Q: An arginine on one helix of the target, a bacterial DRTGG domain-containing protein, meets an aspartate and several phenylalanines of a nanobody. What does this site want from a binder? Numbering runs sequentially along each chain, without an antibody scheme.

The target is: MKISEIKEILKGRMLCGEDRMDAVIVAGGAADLMEDVLAAAAKGCVLLTGVTTDHVIRTSKIVGVETIVIVRGKNPPKEFIEMAKSFEIPLMVTEYSLFVACGRLYMNGIRGLDGSW

The starting nanobody is: QVQLVESGGGMVQPGGSLRLSCAASGFSISTAFLSWVRRAPGKGPEWVSDIYAPKDETWYADSVKGRFTISRDNAKNTLYLQMNSLKPEDTALYYCARFDISGPFGFSHWGQGTQVTVSS

Co-folded model of the target and the binder:
Amino acid sequence: MKISEIKEILKGRMLCGEDRMDAVIVAGGAADLMEDVLAAAAKGCVLLTGVTTDHVIRTSKIVGVETIVIVRGKNPPKEFIEMAKSFEIPLMVTEYSLFVACGRLYMNGIRGLDGSW
Amino acid sequence: QVQLVESGGGMVQPGGSLRLSCAASGFSISTAFLSWVRRAPGKGPEWVSDIYAPKDETWYADSVKGRFTISRDNAKNTLYLQMNSLKPEDTALYYCARFDISGPFGFSHWGQGTQVTVSS
């Protein structure tokens, strides 16, 4: 599934990384607690989160997260967006809640990395 | 004991240059994710630059891109920030910080900071 397809499924608004819309996502992860972001993030994944601290960006870069989706229409701080842009991590916002956003991606074929339902 | 000690700050005229140093002890910077962060008077912290040493990757805030260069010397276990074309807006207390991927707060250790003042 491409980032462009995720954007359409989630009715997302891109904040940066529009030059990478053809990049392919291999799995999904989601967390709403900072201590769980590392467990949810994986190489080549879409990370869905309501957390907008710079910790998310640095963790995503180290792990190799392909794109970040901010849920519930939250407006990330300017520094968060600037860092995502600098680190070349595509960033979008969806109005959907975390559960609904995950559900929509799952219904369209995205799965977790551990192969569990 | 992990320690970070900044130095190299001072007063400089607009357009001038300074090089900041951050001497690290208690860990090897060659495996670390390190940052420069600054705090202007009356303002919150502002990200300046990052380095991820294992992959030798660097990043910069838009406000400093092209003027500042983050670098390191693994043998001296020291992080640097070369600051060129300094502006009054660059006046701040500059900190180096170590990112802890496992920690709930991101940065686990901070230096005490070194003051940079840009004025005519």

A: Every structure and binding change here is computed, not measured. Each variant mutates the reference, meaning the best nanobody so far.

Q: Ser102 in CDR3 only grazes target Leu38. Does Ser102→Tyr weaken or strengthen the grip?

A: It strengthens the predicted grip and joins the reference. The tyrosine rests against Leu38, perhaps covering more of that hydrophobic side chain in this design.

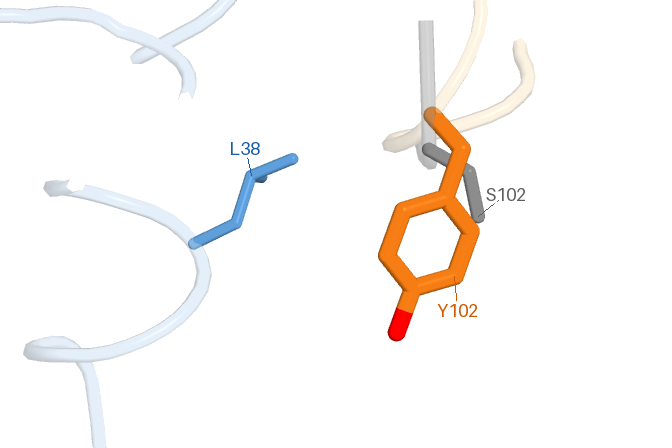
Ser102→Tyr beside Leu38, with the old side chain gray, the new one orange and the target residue blue. Throughout, dashed lines are the polar contacts of just the one model drawn; the text goes by what most predictions agree on, which may be fewer bonds.

Q: Lys55 in CDR2 has no lasting target contact. Is complex formation favoured or disfavoured by Lys55→Arg?

A: Strongly disfavoured in the prediction. No reliable bound arrangement emerges, and the contacts do not explain why so conservative a mutation costs so much.

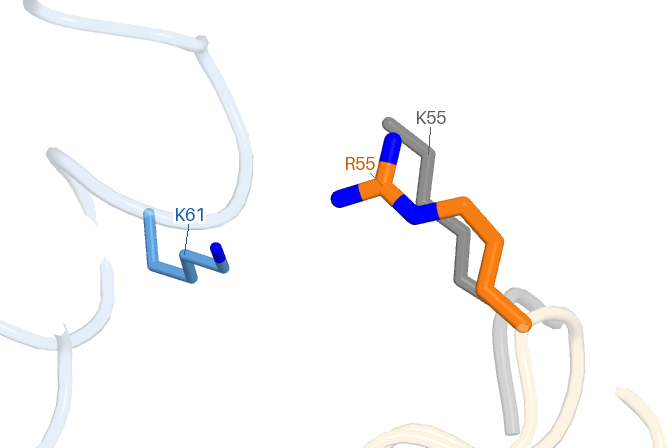
Lys55→Arg overlaid on the earlier pose, near target Lys61.

Q: Gly103 in CDR3 brushes target His55. Does the Gly103→Tyr variant hold on as well as before?

A: It is predicted to hold even better, and becomes the reference. A backbone hydrogen bond to His55 appears here, while binder Ile101 loses its own. Binder Tyr52 and Pro104 gain contact with target Ile62 and Glu35, respectively, so the benefit may come from a reshaped loop.

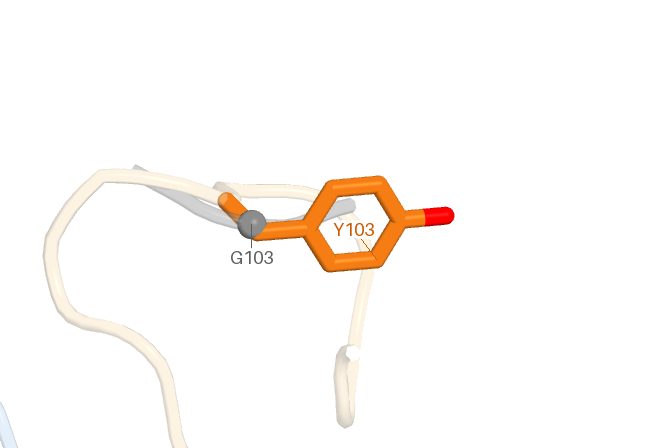
Gly103→Tyr in close-up.

Q: In CDR3, Phe99 lies against target His55, Arg58 and Ile62, and Phe107 against Arg58. What does Phe99→Glu/Phe107→Gln do to binding strength?

A: Computed strength falls sharply, leaving no dependable pose. Polar side chains probably cannot replace the rings' broad packing, though neither mutation can be blamed individually.

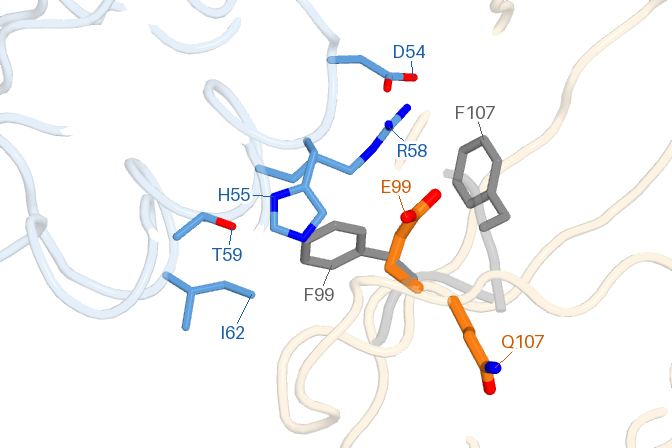
Phe99→Glu/Phe107→Gln overlaid on the earlier pose, near target His55, Arg58 and Ile62.

Q: Phe33 in CDR1 touches target Arg58, Ile62 and Phe87. Which binds more tightly, the Phe33→Ile variant or the reference?

A: The reference, by a wide predicted margin. The variant cannot be placed with confidence, suggesting that this spot needs the ring's flat shape and reach as well as hydrophobicity.

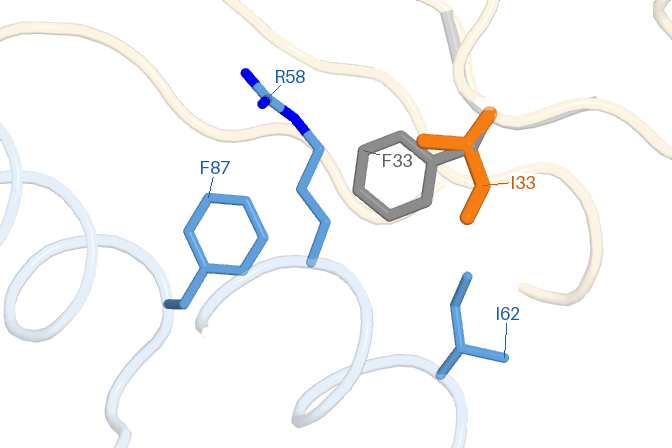
Phe33→Ile overlaid on the earlier pose, among target Arg58, Ile62 and Phe87.

Q: Asp50 in CDR2 forms a salt bridge with target Arg58 and, like binder Phe33, touches target Phe87. Does Phe33→Glu/Asp50→Thr compromise binding?

A: Yes, severely in the model, with no convincing complex. A new carboxylate at position 33 apparently cannot make up for losing both the ring and the original salt bridge.

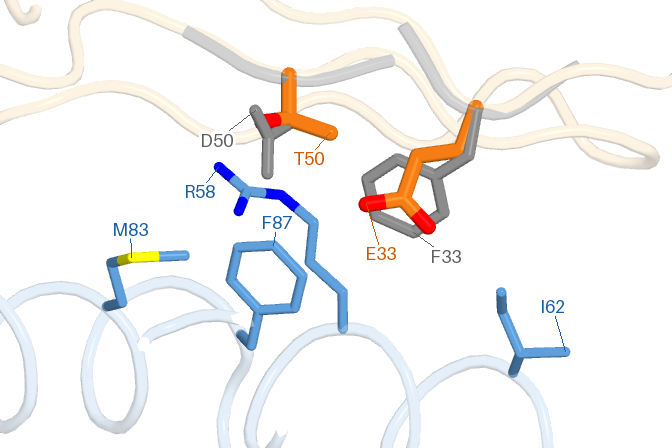
Phe33→Glu/Asp50→Thr overlaid on the earlier pose, near target Arg58, Ile62 and Phe87.

Q: Neither Lys55 nor CDR3's Phe105 touches the target consistently. Does Lys55→Arg/Phe105→Thr loosen or tighten the grip?

A: It tightens the modelled grip, and both mutations carry forward. Arg55 hydrogen-bonds to the backbone of target Lys61 and Ile62, while Thr105 skims target His55. Binder Ile101 regains its bond to His55, though some contacts go, including binder Glu57's salt bridge to Lys61. Since the same arginine fares badly in the earlier background, its effect probably depends on Thr105, Tyr103 or both in the binder.

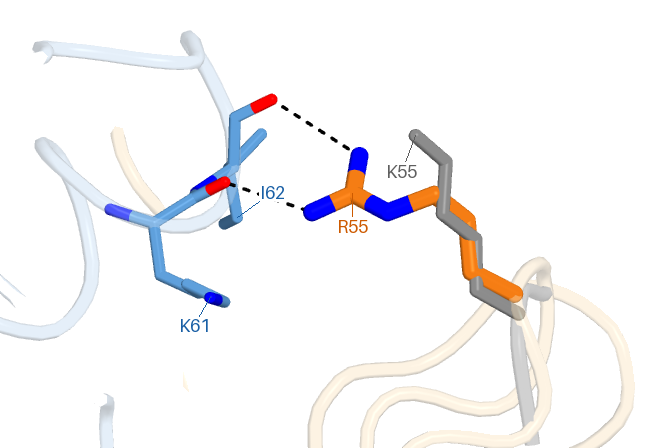
Lys55→Arg beside target Lys61 and Ile62.

Q: Tyr102 rests on target Leu38. Does Tyr102→Gly favour or disfavour the complex?

A: Neither; predicted formation is about the same, and the reference keeps tyrosine. Glycine hardly reaches Leu38, so that packing seems dispensable in this background.

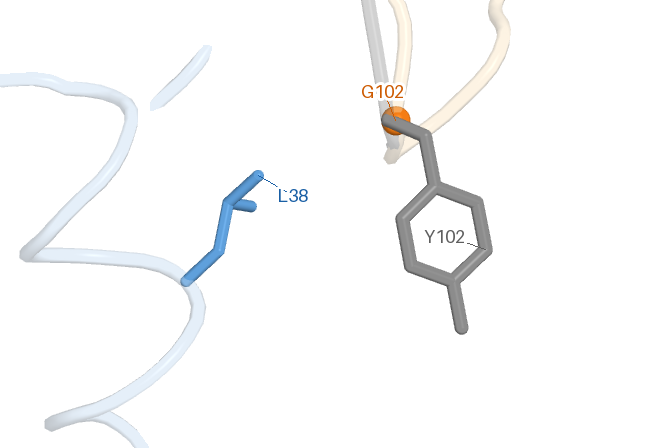
Tyr102→Gly beside target Leu38.

Q: With Tyr102→Ser at that same Leu38 contact, does the nanobody hold on as well?

A: Just about as well, by prediction, so the reference stays. Serine makes no lasting contact, while binder Trp59 picks up target Ser86. The intervening mutations may have made tyrosine's earlier advantage redundant.

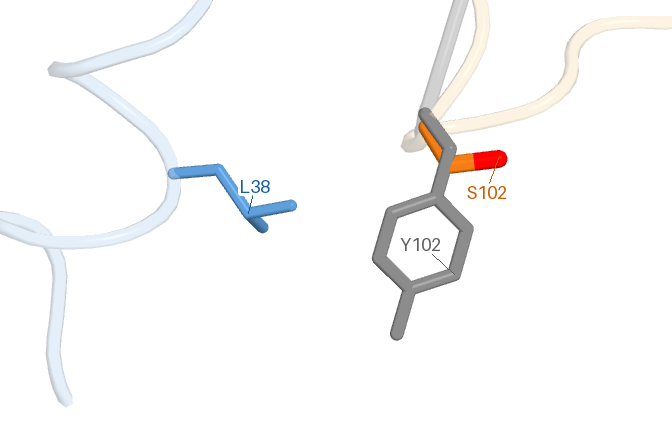
Tyr102→Ser beside target Leu38.

Q: Ser35 in CDR1 grazes target Arg58, and Pro104 in CDR3 has a backbone hydrogen bond to target His55. How does Ser35→Tyr/Pro104→Leu affect binding strength?

A: Expected strength drops steeply, with no trustworthy pose. Tyrosine may crowd the interface, or losing proline may loosen the loop; the pair cannot separate these ideas.

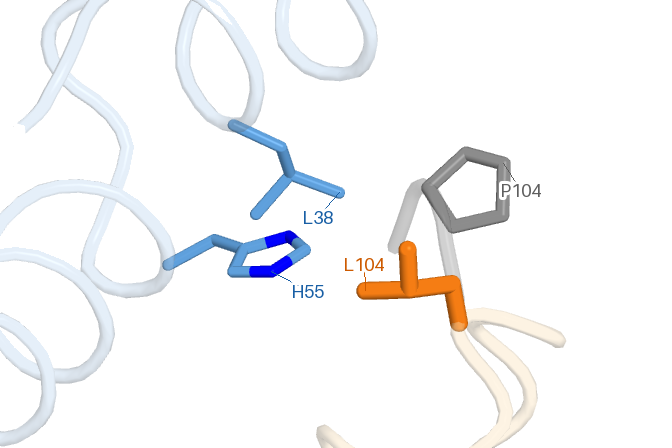
Pro104→Leu overlaid on the earlier pose, near target Leu38 and His55.

Q: Phe99 covers target His55, Arg58 and Ile62, with Phe107 also on Arg58. Which binds more tightly, Phe99→Asp/Phe107→Ser or the reference?

A: The reference is predicted to bind far more tightly. The variant finds no reliable placement, probably because short polar side chains leave this helix uncovered, even with a negative charge on offer to Arg58.

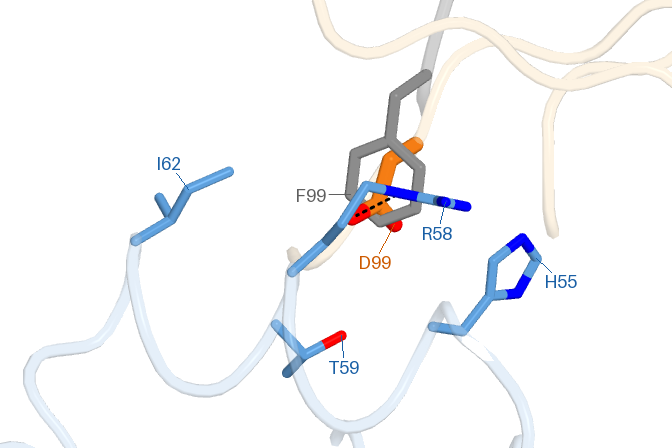
Phe99→Asp near target His55, Arg58, Thr59 and Ile62.

Q: Phe33 meets target Arg58, Ile62 and Phe87, while binder Arg55 bonds to the target backbone. Does Phe33→Tyr/Arg55→Asn compromise binding?

A: Yes, predicted binding weakens. Tyr33 keeps Arg58 and Ile62 but loses Phe87, and Asn55 has no steady partner. Binder Tyr52 also leaves Ile62, although Glu57 recovers its salt bridge to target Lys61. Either the added hydroxyl or asparagine's shorter reach could be responsible.

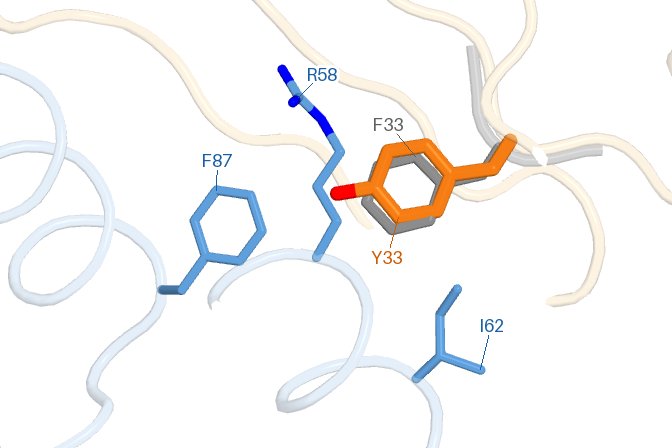
Phe33→Tyr among target Arg58, Ile62 and Phe87.

Q: Trp59 in CDR2 lies on target Lys61 and Phe87, and Phe99 on target His55, Arg58 and Ile62. Does Trp59→Asp/Phe99→Gln weaken or strengthen the grip?

A: It greatly weakens the computed grip, and no clear pose remains. Removing both aromatics probably strips away too much packing surface.

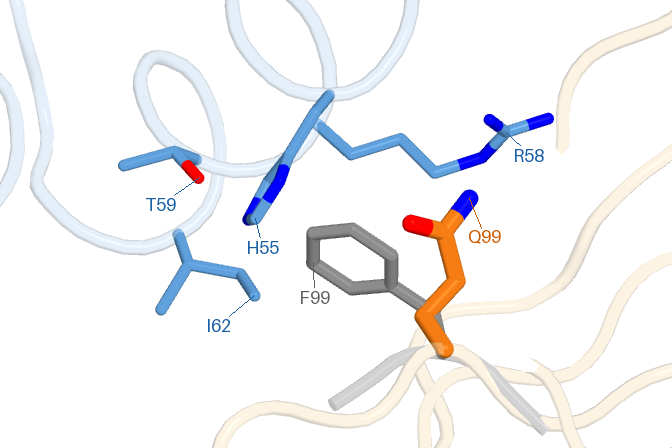
Phe99→Gln overlaid on the earlier pose, near target His55, Arg58 and Ile62.

Q: Phe107 leans on target Arg58. Is complex formation favoured or disfavoured by Phe107→Tyr?

A: Neither, in the prediction, so phenylalanine stays. Tyrosine keeps the packing and adds a hydrogen bond to Arg58, which may only repay the cost of taking its hydroxyl out of water.

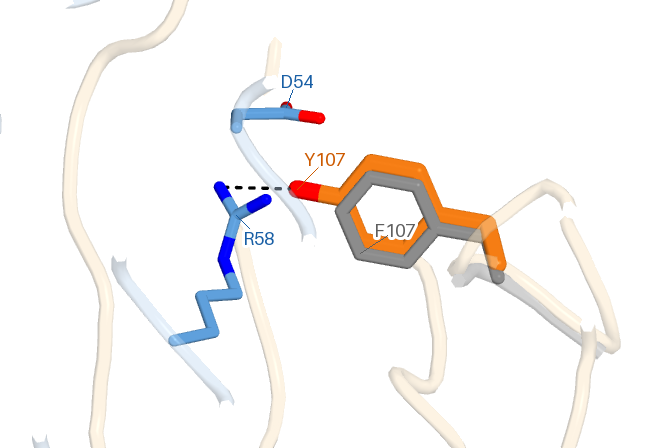
Phe107→Tyr beside target Asp54 and Arg58.

Q: Asp50 pairs with target Arg58 and touches Phe87. Does the Asp50→Ser variant hold on as well as before?

A: No, it is predicted to hold far less well, without a settled pose. This lone mutation isolates the aspartate and suggests that its salt bridge anchors the interface.

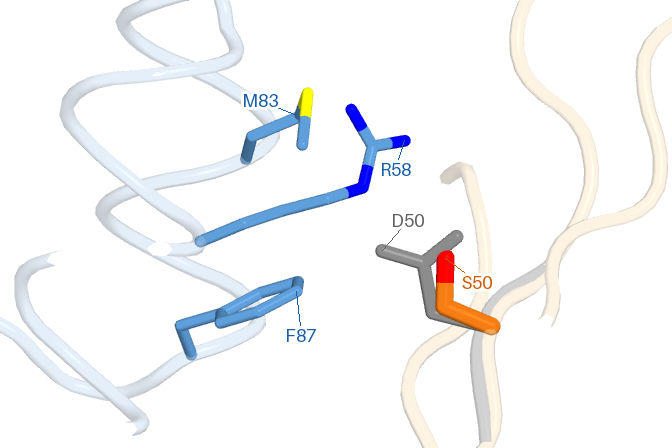
Asp50→Ser overlaid on the earlier pose, near target Arg58, Met83 and Phe87.

Q: Ser35 makes only glancing contact with target Arg58. What is the impact of Ser35→Arg?

A: Modelled binding strength decreases greatly, and no credible complex forms. A long, positive side chain probably crowds the site and repels Arg58. Bulk would also fit the earlier variant with tyrosine here.

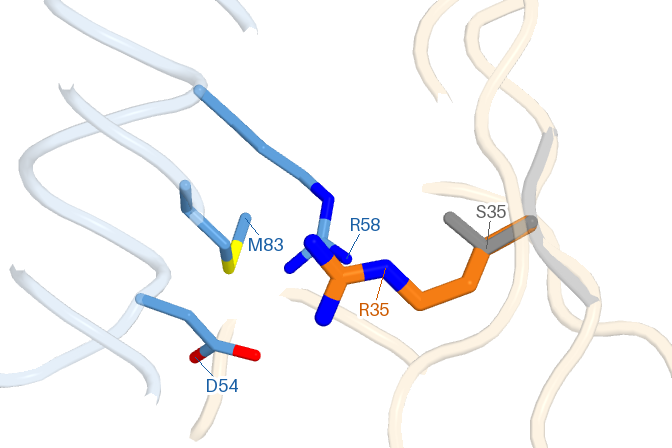
Ser35→Arg overlaid on the earlier pose, near target Asp54, Arg58 and Met83.

Q: Phe33 and Phe99 both press on target Arg58 and Ile62. Which binds more tightly, Phe33→Tyr/Phe99→His or the reference?

A: The reference, by a large computed margin; the variant's placement is uncertain. Both rings become more polar, which may suit Ile62 poorly. Tyr33 retains a pose when paired with Asn55, casting suspicion on the histidine without isolating it.

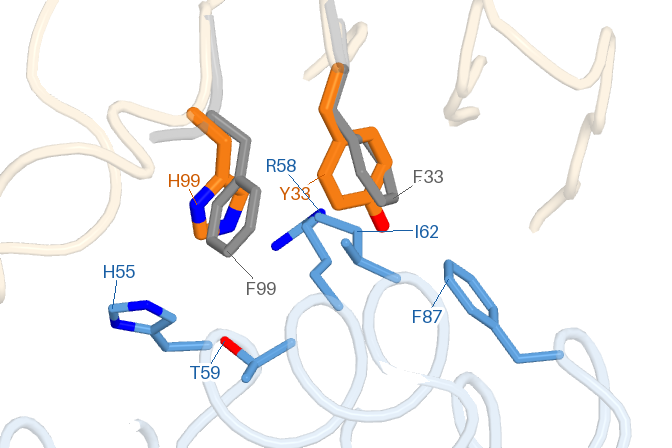
Phe33→Tyr/Phe99→His overlaid on the earlier pose, near target His55, Arg58, Ile62 and Phe87.

Q: Glu57 in CDR2 now just brushes target Lys61, while Phe107 lies against target Arg58. Does Glu57→Met/Phe107→Glu compromise binding?

A: Yes, heavily in the prediction, with no dependable pose. Losing the ring beside Arg58 is a plausible cause, though the methionine may contribute.

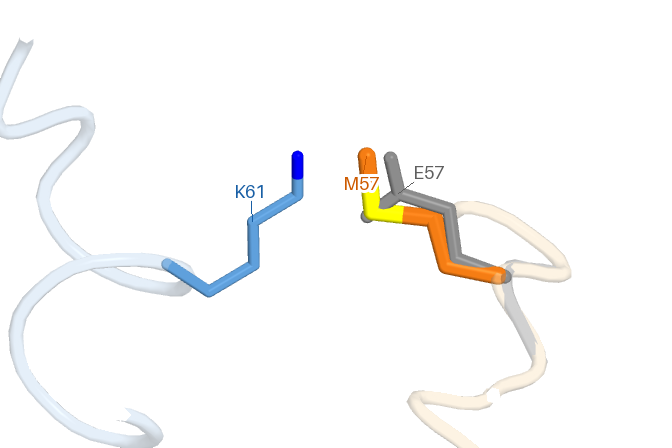
Glu57→Met overlaid on the earlier pose, near target Lys61.

Q: Ile101 in CDR3 touches target Leu38 and Thr59 and has a backbone bond to His55; Phe99 covers target His55, Arg58 and Ile62. Does Phe99→Pro/Ile101→Thr weaken or strengthen the grip?

A: The expected grip is much weaker, and no bound arrangement is convincing. Both mutations shrink hydrophobic surface, and proline may also distort the loop.

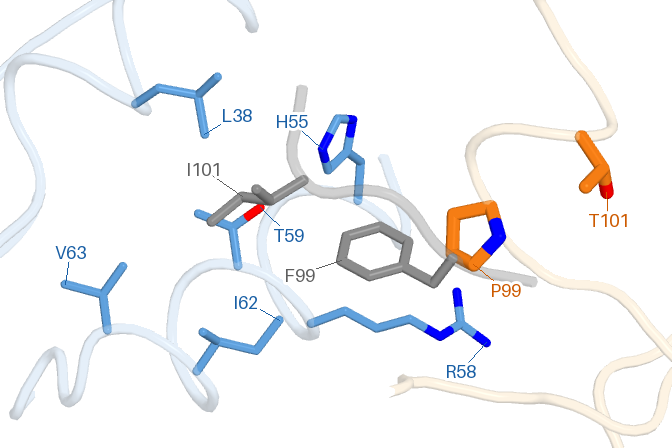
Phe99→Pro/Ile101→Thr overlaid on the earlier pose, near target Leu38, His55, Arg58 and Ile62.

Q: Which design ranks best overall?

A: The one carrying Lys55→Arg/Ser102→Tyr/Gly103→Tyr/Phe105→Thr. It is predicted to bind far better than the start, with a confidently modelled interface.

Its sequence is: QVQLVESGGGMVQPGGSLRLSCAASGFSISTAFLSWVRRAPGKGPEWVSDIYAPRDETWYADSVKGRFTISRDNAKNTLYLQMNSLKPEDTALYYCARFDIYYPTGFSHWGQGTQVTVSS

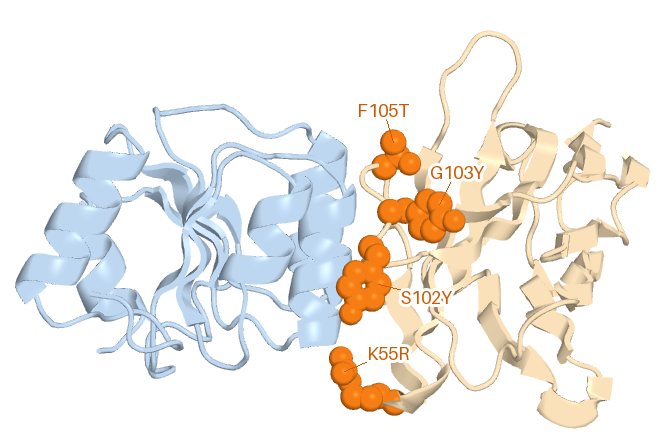
The final complex, with the target pale blue, the binder pale orange and side chains that differ from the start as orange spheres.

Q: What, then, does this target want from a binder?

A: The predictions favour surrounding target Arg58 with an aspartate at binder position 50 and aromatic rings at 33, 99 and 107. Phenylalanine is the preferred ring at 33 and 99, where it also covers target Ile62, while 107 accepts tyrosine too. Binder Trp47 and Trp59 supply broad surfaces against target Phe87, and Ile101 a hydrophobic one against target Leu38, though none is varied alone.

Around this core, the favoured design makes backbone hydrogen bonds from CDR3 to target His55, with tyrosine preferred over glycine at 103. Arginine at binder position 55 reaches the target backbone, but is supported only alongside Tyr103 and Thr105. In that setting, position 102 tolerates tyrosine, serine or glycine.

The predictions argue against removing the charge at 50, placing a bulky or positive side chain at 35, or trading the central rings for smaller, polar side chains, even acidic ones that might seem to suit an arginine.